Side-chain chemistry of a nanobody interface with a Bacteroidota transcriptional regulator

A surface that mixes hydrophobic and charged side chains sets a binder two tasks: it must cover the nonpolar groups, and it must leave nearby charges either solvated or suitably paired. The site examined here, on a transcriptional regulator from Bacteroidota, posed this problem. It was largely helical, with leucines and aromatic residues lying among carboxylates and lysines.

The target sequence, possibly a single domain of the protein, was: MPISLQGRHRYYTFKTAEVAQVVESMASLLPLQDGGKKIKKPKPSGITYARTCYDHVAGKLGVSLTESLVQYGVLQPTEKAYDLTKKGQEWFLSLGVDTEALRQQKRSFAHQCLDWSERRAHLAGALGASMLQIMLDNDWVRKKKNTRELLITPKGKLELHDLLKLEI

The starting nanobody was: QVQLQESGGGLVQPGGSLRLSCTASESNIRILDMGWYRQISGKERELVARIFTVIGRIDYSDSVKGRFTITRDNTKNTVYLQMNSLKRGDTAVYYCNALVTLRDDILNIWGQGTQVTVSS

Modelled complex:
């Protein structure tokens, strides 16, 4: 059964993460299909290129980052989550992240979040949140004012390429 | 295979100074972080100082802040630990540690250790 909206906050407010996911899911239901016509792959731009999804990276950047983490051997996908490899523990340690402390949080450690604009998964959970925070703190990305759009910096492009072989 | 070469330990009087150095042996590596731990006899190994080269952060243990300074030679795979105002409690084996990449592998490397003895 799906998770009930009857959680401890139902009577006062929805949780911000859950509200954000519902809004994004509903936006993806807008009639944008061309009736089976072949769709040219548009260049991702603006919010489809990079955005926040609550507290983690989404859009082309978010999916590409996640796939590079898998390809470089930091993460191993499971059915609905990611396992952090030993190489991955060291990788996050080099960025100042104590991944065992993240496992102690009262939230998912690392799960797959479907990115509607890319139709592929991006990294969510405590690890996804930590990744976004690292990128903000080190000026690899910046938030655009009054939107969910993220702007990747030249520094971020270089560092992510060096660390993960990310091509963006 | 990557090895760490440590030097600079020895015997010194309280209030004295020593400088440790640690060099990674390979030229085709990237240092992700590098620093020093120490093991006081009968205790677990503890952090002394560490440079996280990717994020530009330096961590010191509280017991050495203001007395020890870690620096990195940007042209070499070398870190230095300048230890000033040494106390008897600083007597330990000091180990260099580095996290490096080599051909896309991540390696966690420890030195053999160098003895620092502070005695009157």
């Amino acid at each position: 059964m799906p998770i009930s909206l009857q959680g401890r906050h139902r009577y006062y407010t929805f949780k911000t993460a859950e509200v954000a996911q519902v809004v994004e899911s509903m936006a993806s239901l807008l009639p944008l299909q061309d009736g089976g016509k072949k769709i040219k792959k548009p260049k991702p731009s603006g919010i489809t290129y990079a955005r926040t999804c609550y507290d983690h990276v989404a859009g082309k950047l978010g999916v590409s980052l996640t796939e590079s983490l898998v390809q470089y051997g930091v993460l191993q996908p499971t059915e609905k989550a990611y396992d952090l490899t030993k190489k991955g523990q060291e990788w996050f340690l080099s960025l100042g992240v104590d991944t065992e402390a993240l496992r102690q949080q009262k939230r998912s450690f690392a799960h797959q979040c479907l990115d509607w604009s890319e139709r592929r998964a991006h990294l969510a959970g405590a690890l996804g949140a930590s990744m976004l925070q690292i990128m903000l703190d080190n000026d690899w990305v910046r938030k655009k004012k009054n939107t969910r759009e993220l702007l990747i910096t030249p520094k971020g492009k270089l560092e992510l390429h060096d660390l993960l072989k990310l091509e963006i | 295979q990557v090895q760490l070469q440590e030097s600079g330990g020895g015997l010194v009087q309280p209030g004295g100074s020593l400088r440790l150095s640690c060099t990674a042996s390979e030229s085709n590596i990237r240092i992700l972080d590098m620093g020093w731990y120490r093991q006081i006899s009968g205790k677990e190994r503890e952090l002394v100082a560490r440079i996280f080269t990717v994020i530009g952060r330096i961590d010191y243990s509280d017991s050495v802040k203001g007395r020890f300074t870690i620096t990195r030679d940007n042209t070499k795979n070398t870190v230095y630990l300048q230890m000033n105002s040494l106390k008897r409690g600083d007597t330990a084996v000091y180990y260099c540690n580095a996290l490096v990449t080599l051909r896309d592998d991540i390696l966690n490397i420890w030195g053999q250790g160098t003895q620092v003895t502070v005695s009157s």

Every structure and every effect on binding described here came from computation rather than experiment. Residues were numbered sequentially along each chain, not by an antibody convention.

All three complementarity-determining regions (CDRs) of the starting nanobody met the target. In CDR1, Arg30 formed salt bridges with target Glu159 and Asp162, and Leu32 rested on Ser94. In CDR2, Phe52 also met target Ser94, Val54 lay against Leu95, Trp140 and Leu163, and Ile55 against Leu95 and Asn138. In CDR3, Leu99 contacted target Glu90, Asp104 engaged Tyr72, Lys87 and Lys165, and Ile106 lay on Lys87 and Trp91. Each mutant was made from, and compared with, the best design up to that point, called the baseline.

(1) F52I, in CDR2, made the nanobody far less likely to bind, by the model. The phenylalanine ring had rested against target Ser94, whereas the isoleucine mutant could not be placed reliably on the target, so its contacts were unknown. A smaller, β-branched side chain may have been a poor substitute for a broad, flat ring. Phe52 was kept.

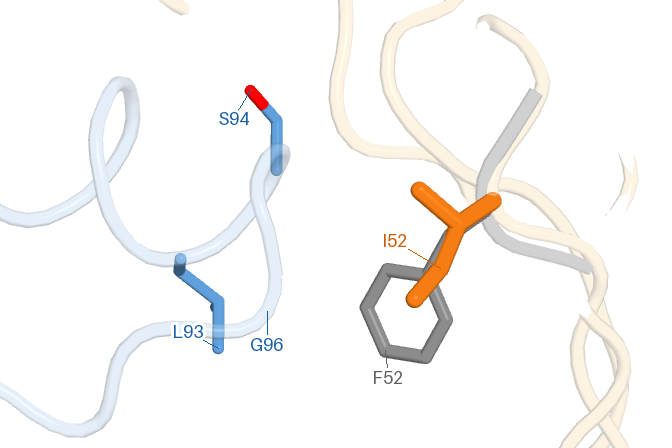
F52I laid onto the earlier design's pose near target Leu93, Ser94 and Gly96, with the old side chain in gray, the new one in orange and target residues in blue. The close-ups each come from a single predicted structure, whose polar contacts are dashed; some don't hold up in repeat predictions, and the text doesn't count them.

(2) I106L, in CDR3, came out far ahead in the prediction. Like isoleucine, leucine lay against target Lys87 and Trp91, but the residue now also made a backbone hydrogen bond to Lys87. Elsewhere, binder Arg30 gained contact with target Leu163, and binder Arg103 a backbone hydrogen bond to Tyr72, while binder Leu32, Ile55 and Asp104 lost their packing against Ser94, Asn138 and Tyr72, respectively. Moving the branch point away from the backbone plausibly let the loop settle better against the helix. This mutant became the baseline.

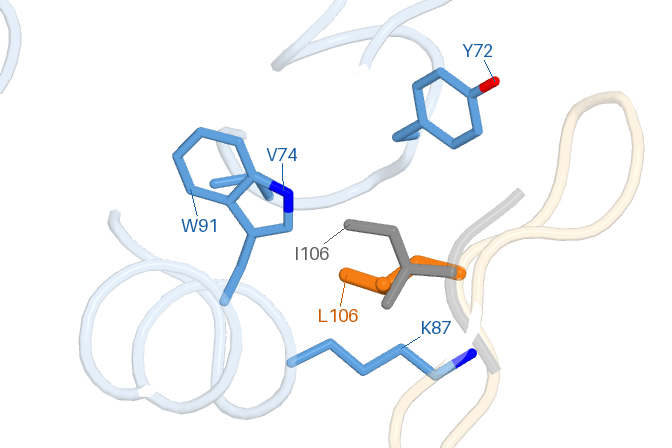
I106L, with the old binder laid onto the new pose, beside target Tyr72, Val74, Lys87 and Trp91.

(3) N108D, also in CDR3, was expected to hurt binding. In the baseline, Asn108 formed a hydrogen bond with target Glu90. Aspartate has nearly the same shape but lacks the amide donor, and it brought a negative charge close to that glutamate. An attraction had probably become a repulsion, and the mutation was discarded.

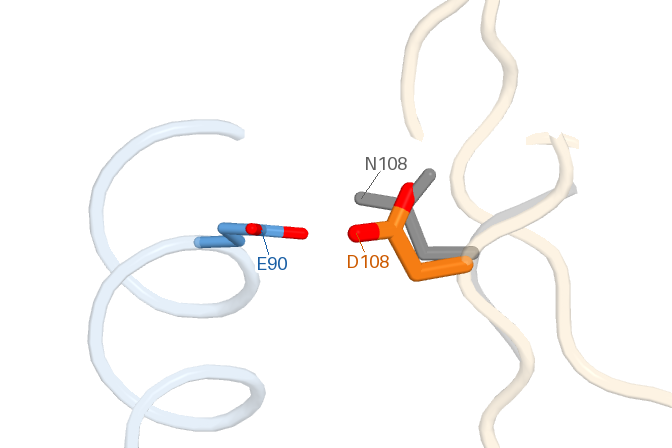
N108D shown with target Glu90.

(4) G56N left the prediction essentially unchanged. Neither glycine nor asparagine at this CDR2 position made persistent contact with the target, so the loop appeared to accommodate a side chain without profiting from it. The baseline retained glycine.

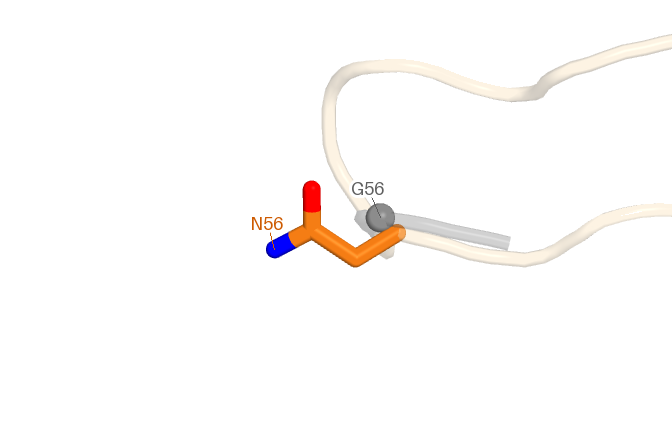
G56N, with no target residue near enough to be drawn.

(5) With T101K in CDR3, the modelled interface deteriorated. Lysine preserved the threonine's contact with target Tyr72, reached Leu163 and formed a hydrogen bond to the backbone of Asp162. However, binder Arg30 lost its own contact with Leu163, and binder Leu106 its backbone hydrogen bond to Lys87. The long side chain seemed to have made its new interactions at the expense of more useful ones, and Thr101 stayed.

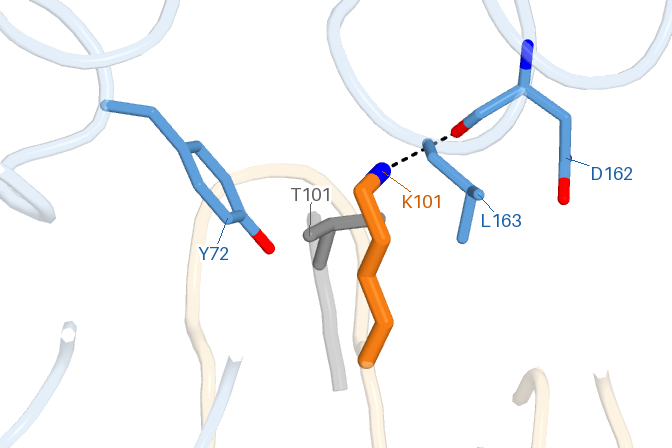
T101K among target Tyr72, Asp162 and Leu163.

(6) F52Y ranked about level with the baseline and was not adopted. In this background Phe52 lay across target Leu93 and Ser94, and tyrosine did the same. The shared aromatic ring presumably supplied the packing, while the added hydroxyl brought no evident benefit or penalty.

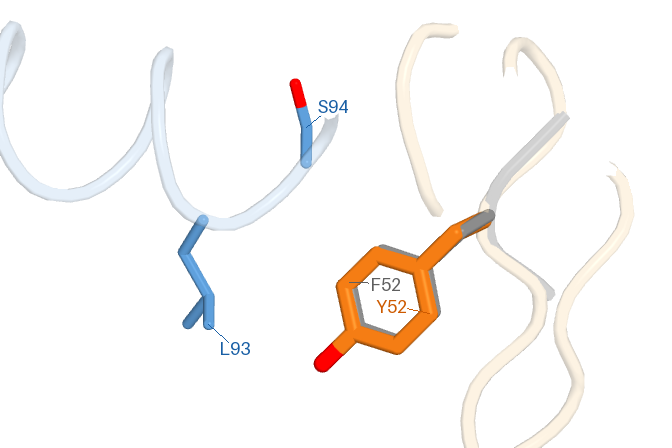
F52Y beside target Leu93 and Ser94.

(7) N108E fell far behind in the prediction. The asparagine's hydrogen bond to target Glu90 disappeared, and glutamate found no lasting contact in its place. Both acidic substitutions at this position had therefore fared poorly, which suggested that a neutral hydrogen-bond donor suited the neighbourhood of Glu90 better than a carboxylate of either length.

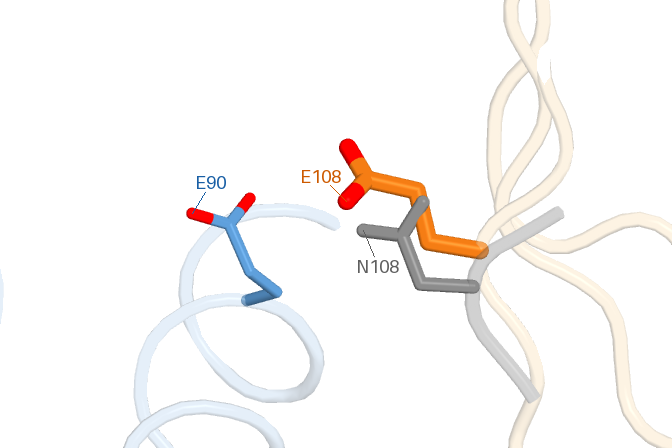
N108E shown with target Glu90.

(8) F52V ranked far lower than the baseline. The model gave no dependable arrangement of the complex, so nothing could be said about what replaced the ring's contacts with target Leu93 and Ser94. Taken with the isoleucine and tyrosine mutants, the result implied that position 52 needed the size or flatness of an aromatic ring, and that hydrophobicity alone was insufficient.

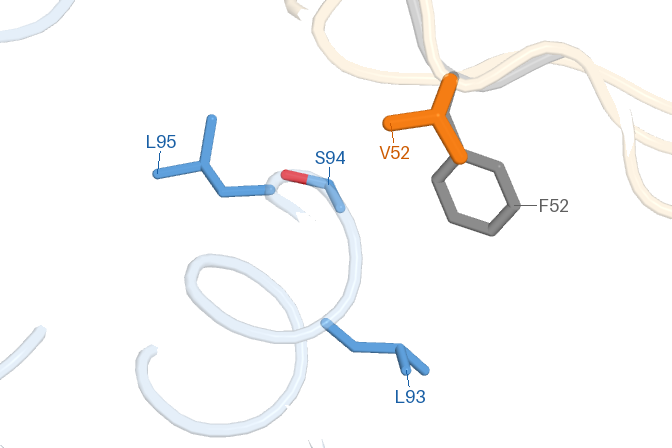
F52V near target Leu93, Ser94 and Leu95.

(9) The T101I mutant was less likely to bind, by the model. Isoleucine gave up the threonine's contact with target Tyr72 and leaned on Leu163 instead. Lysine had also reached Leu163, and had ranked lower despite keeping Tyr72, so loss of the tyrosine contact could not explain both results. A preference for a small side chain at this position was the simpler inference.

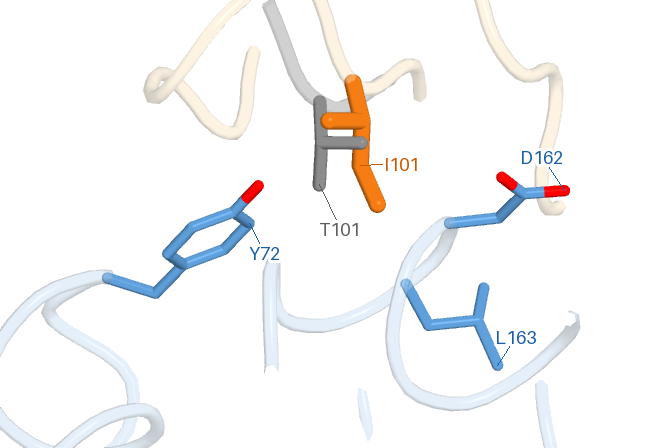
T101I among target Tyr72, Asp162 and Leu163.

(10) With D33I, in CDR1, the modelled interface improved greatly. Aspartate had lain against target Ser94, whereas isoleucine covered both Ser94 and Leu93. Binder Leu32 regained its contact with Ser94 and binder Leu106 extended its packing to Glu90, although the backbone hydrogen bonds from Arg103 to target Tyr72 and from Leu106 to target Lys87 were lost. Isoleucine probably spared the cost of stripping water from an unpaired carboxylate while adding nonpolar contact. The mutation was carried forward with I106L as the new baseline.

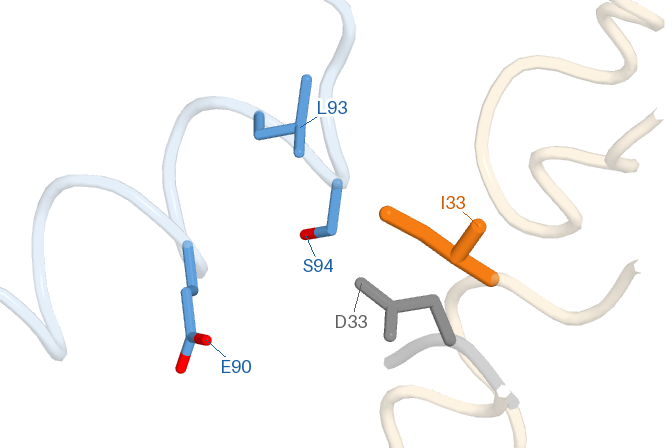
D33I beside target Glu90, Leu93 and Ser94.

(11) R57K, in CDR2, made no appreciable difference to the ranking. Arginine had only grazed target Gly96, and lysine made no consistent contact at all. That marginal interaction thus appeared dispensable, at least when another long, positively charged residue occupied the position. Arg57 remained in the baseline.

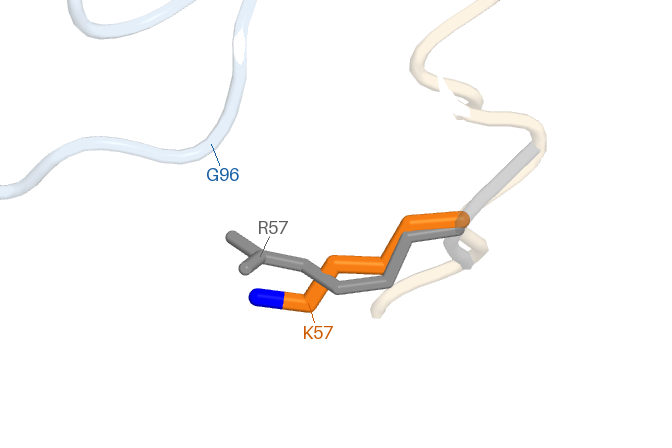
R57K shown with target Gly96.

(12) D105L, in CDR3, came out behind in the prediction. Aspartate and leucine each made only glancing contact with target Tyr72, so the contacts did not account for the decline. In contrast to position 33, exchanging an acid for a hydrophobic residue here produced no new packing.

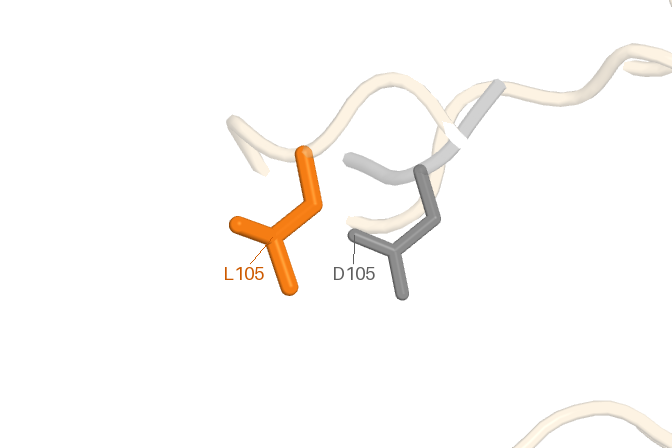
D105L, with no target residue within drawing distance.

(13) L32Q, in CDR1, ranked lower. Glutamine maintained the leucine's contact with target Ser94 and even added a hydrogen bond to it. A polar group must surrender its bonds to water on entering an interface, and the new bond may not have repaid that cost or made up for the loss of leucine's nonpolar surface.

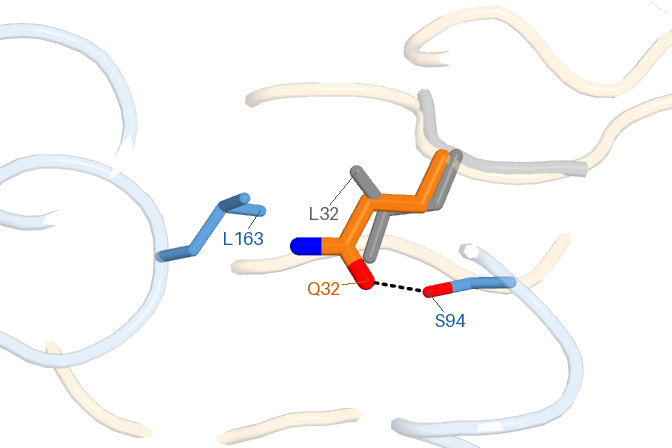
L32Q near target Ser94 and Leu163.

(14) R57G was expected to hurt binding severely. The faint contact with target Gly96 vanished, and binder Leu106 no longer lay against Glu90. Because lysine had given up the Gly96 contact without penalty, that loss was an unlikely cause. More plausibly, a long or positively charged side chain helped to support CDR2, and flexible glycine loosened the loop.

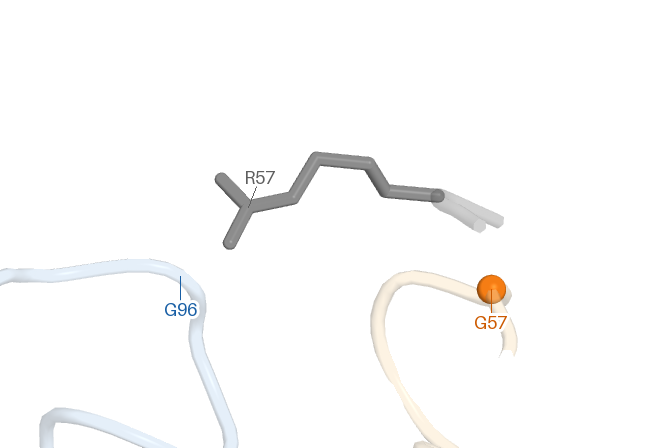
R57G shown with target Gly96.

(15) With L32A, the modelled interface deteriorated sharply. Alanine scarcely reached target Ser94, on which leucine had rested. The surrounding contacts also shifted: binder Phe52 met target Gly96, and binder Asp104 gained packing against Tyr72 and a backbone hydrogen bond to Lys87, but binder Asn108 lost its hydrogen bond to Glu90. Together with the glutamine mutant, this pointed to a need for both bulk and nonpolar character at position 32.

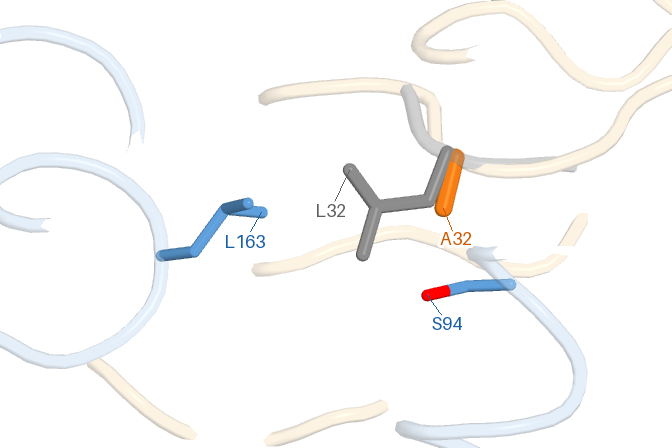
L32A near target Ser94 and Leu163.

(16) D104E, in CDR3, came out neither ahead nor behind. In the current baseline, Asp104 merely brushed target Tyr72, Lys87 and Lys165. The longer glutamate lay against Lys165, and the residue made a backbone hydrogen bond to Tyr72. These closer contacts apparently offered little net benefit, perhaps because they restrained a more flexible side chain, and aspartate was retained.

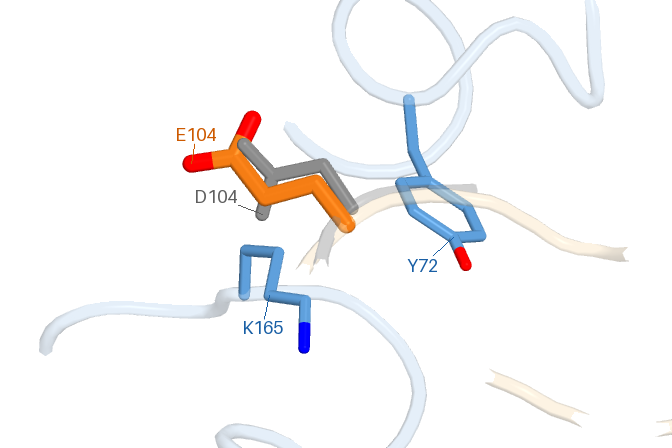
D104E beside target Tyr72 and Lys165.

(17) V54H, in CDR2, left the nanobody far less likely to bind, by the model. Valine had occupied the hydrophobic patch formed by target Leu95, Trp140 and Leu163. Histidine kept only Leu163 of these, lying also against Asp162 and forming a hydrogen bond to Glu159, while binder Arg30 lost its salt bridge to that glutamate. The larger, polar ring seemed both to fit the patch poorly and to compete with Arg30 for a partner.

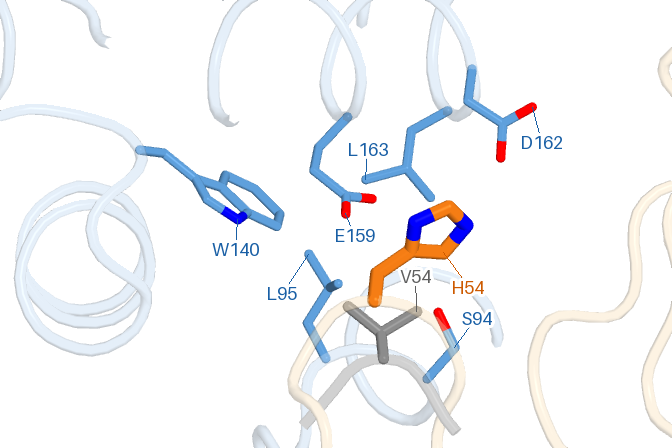
V54H among target Ser94, Leu95, Trp140, Glu159, Asp162 and Leu163.

(18) R103D, a charge reversal in CDR3, ranked about the same as the baseline and was not kept. Arg103 had made a backbone hydrogen bond to target Lys165, whereas aspartate had only slight contact with that lysine and formed no salt bridge. Either the hydrogen bond contributed little, or a more favorable charge near the lysine offset its loss.

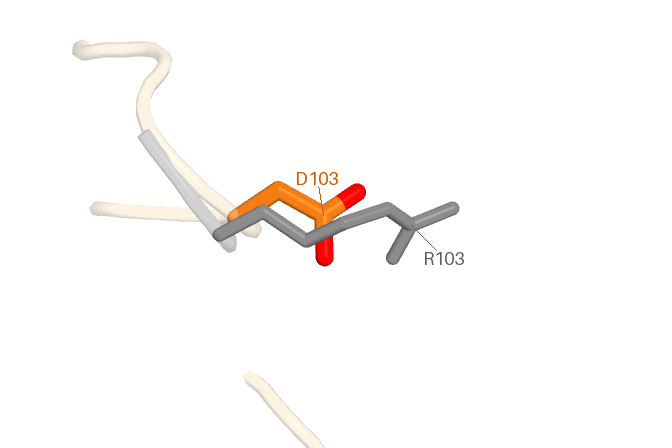
R103D, with no target residue close enough to be shown.

The best design overall was the double mutant D33I/I106L, which ranked far higher than the starting nanobody and had a confidently predicted interface.

Its sequence was: QVQLQESGGGLVQPGGSLRLSCTASESNIRILIMGWYRQISGKERELVARIFTVIGRIDYSDSVKGRFTITRDNTKNTVYLQMNSLKRGDTAVYYCNALVTLRDDLLNIWGQGTQVTVSS

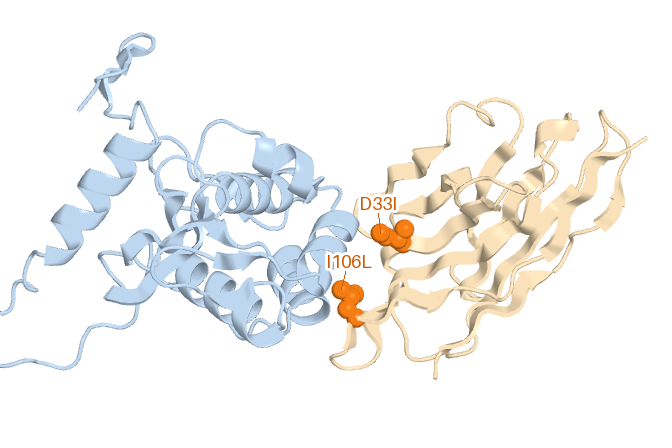
The whole final complex, with the target in pale blue, the binder in pale orange and the side chains changed by D33I/I106L as orange spheres.

For this target, the predictions favored nonpolar coverage of the helical surface from Lys87 to Leu95. Around target Leu93 and Ser94, this meant a bulky aliphatic residue such as leucine at binder position 32, isoleucine in preference to aspartate at 33, and an aromatic ring, either phenylalanine or tyrosine, at 52. A compact, hydrophobic valine at 54 suited the patch of target Leu95, Trp140 and Leu163, and leucine at 106 was preferred to its isomer against target Lys87, Glu90 and Trp91. Binder Ile55 and Leu99 added to the packing, although neither was varied.

Among polar residues, the predictions favored a neutral hydrogen-bond donor, Asn108, opposite target Glu90, together with a small threonine at 101, aspartate over leucine at 105, and a long basic residue at 57. Binder Arg30, also never varied, paired with target Glu159 and Asp162, while positions 56, 103 and 104 tolerated the substitutions tried. The changes to avoid, by the model, were an acid at 108, a branched aliphatic residue at 52, a small or polar residue at 32, histidine at 54, glycine at 57 and added bulk at 101. A new hydrogen bond was not in itself a sign of better predicted binding, particularly when it came at the cost of nonpolar packing or of a neighbour's existing interactions.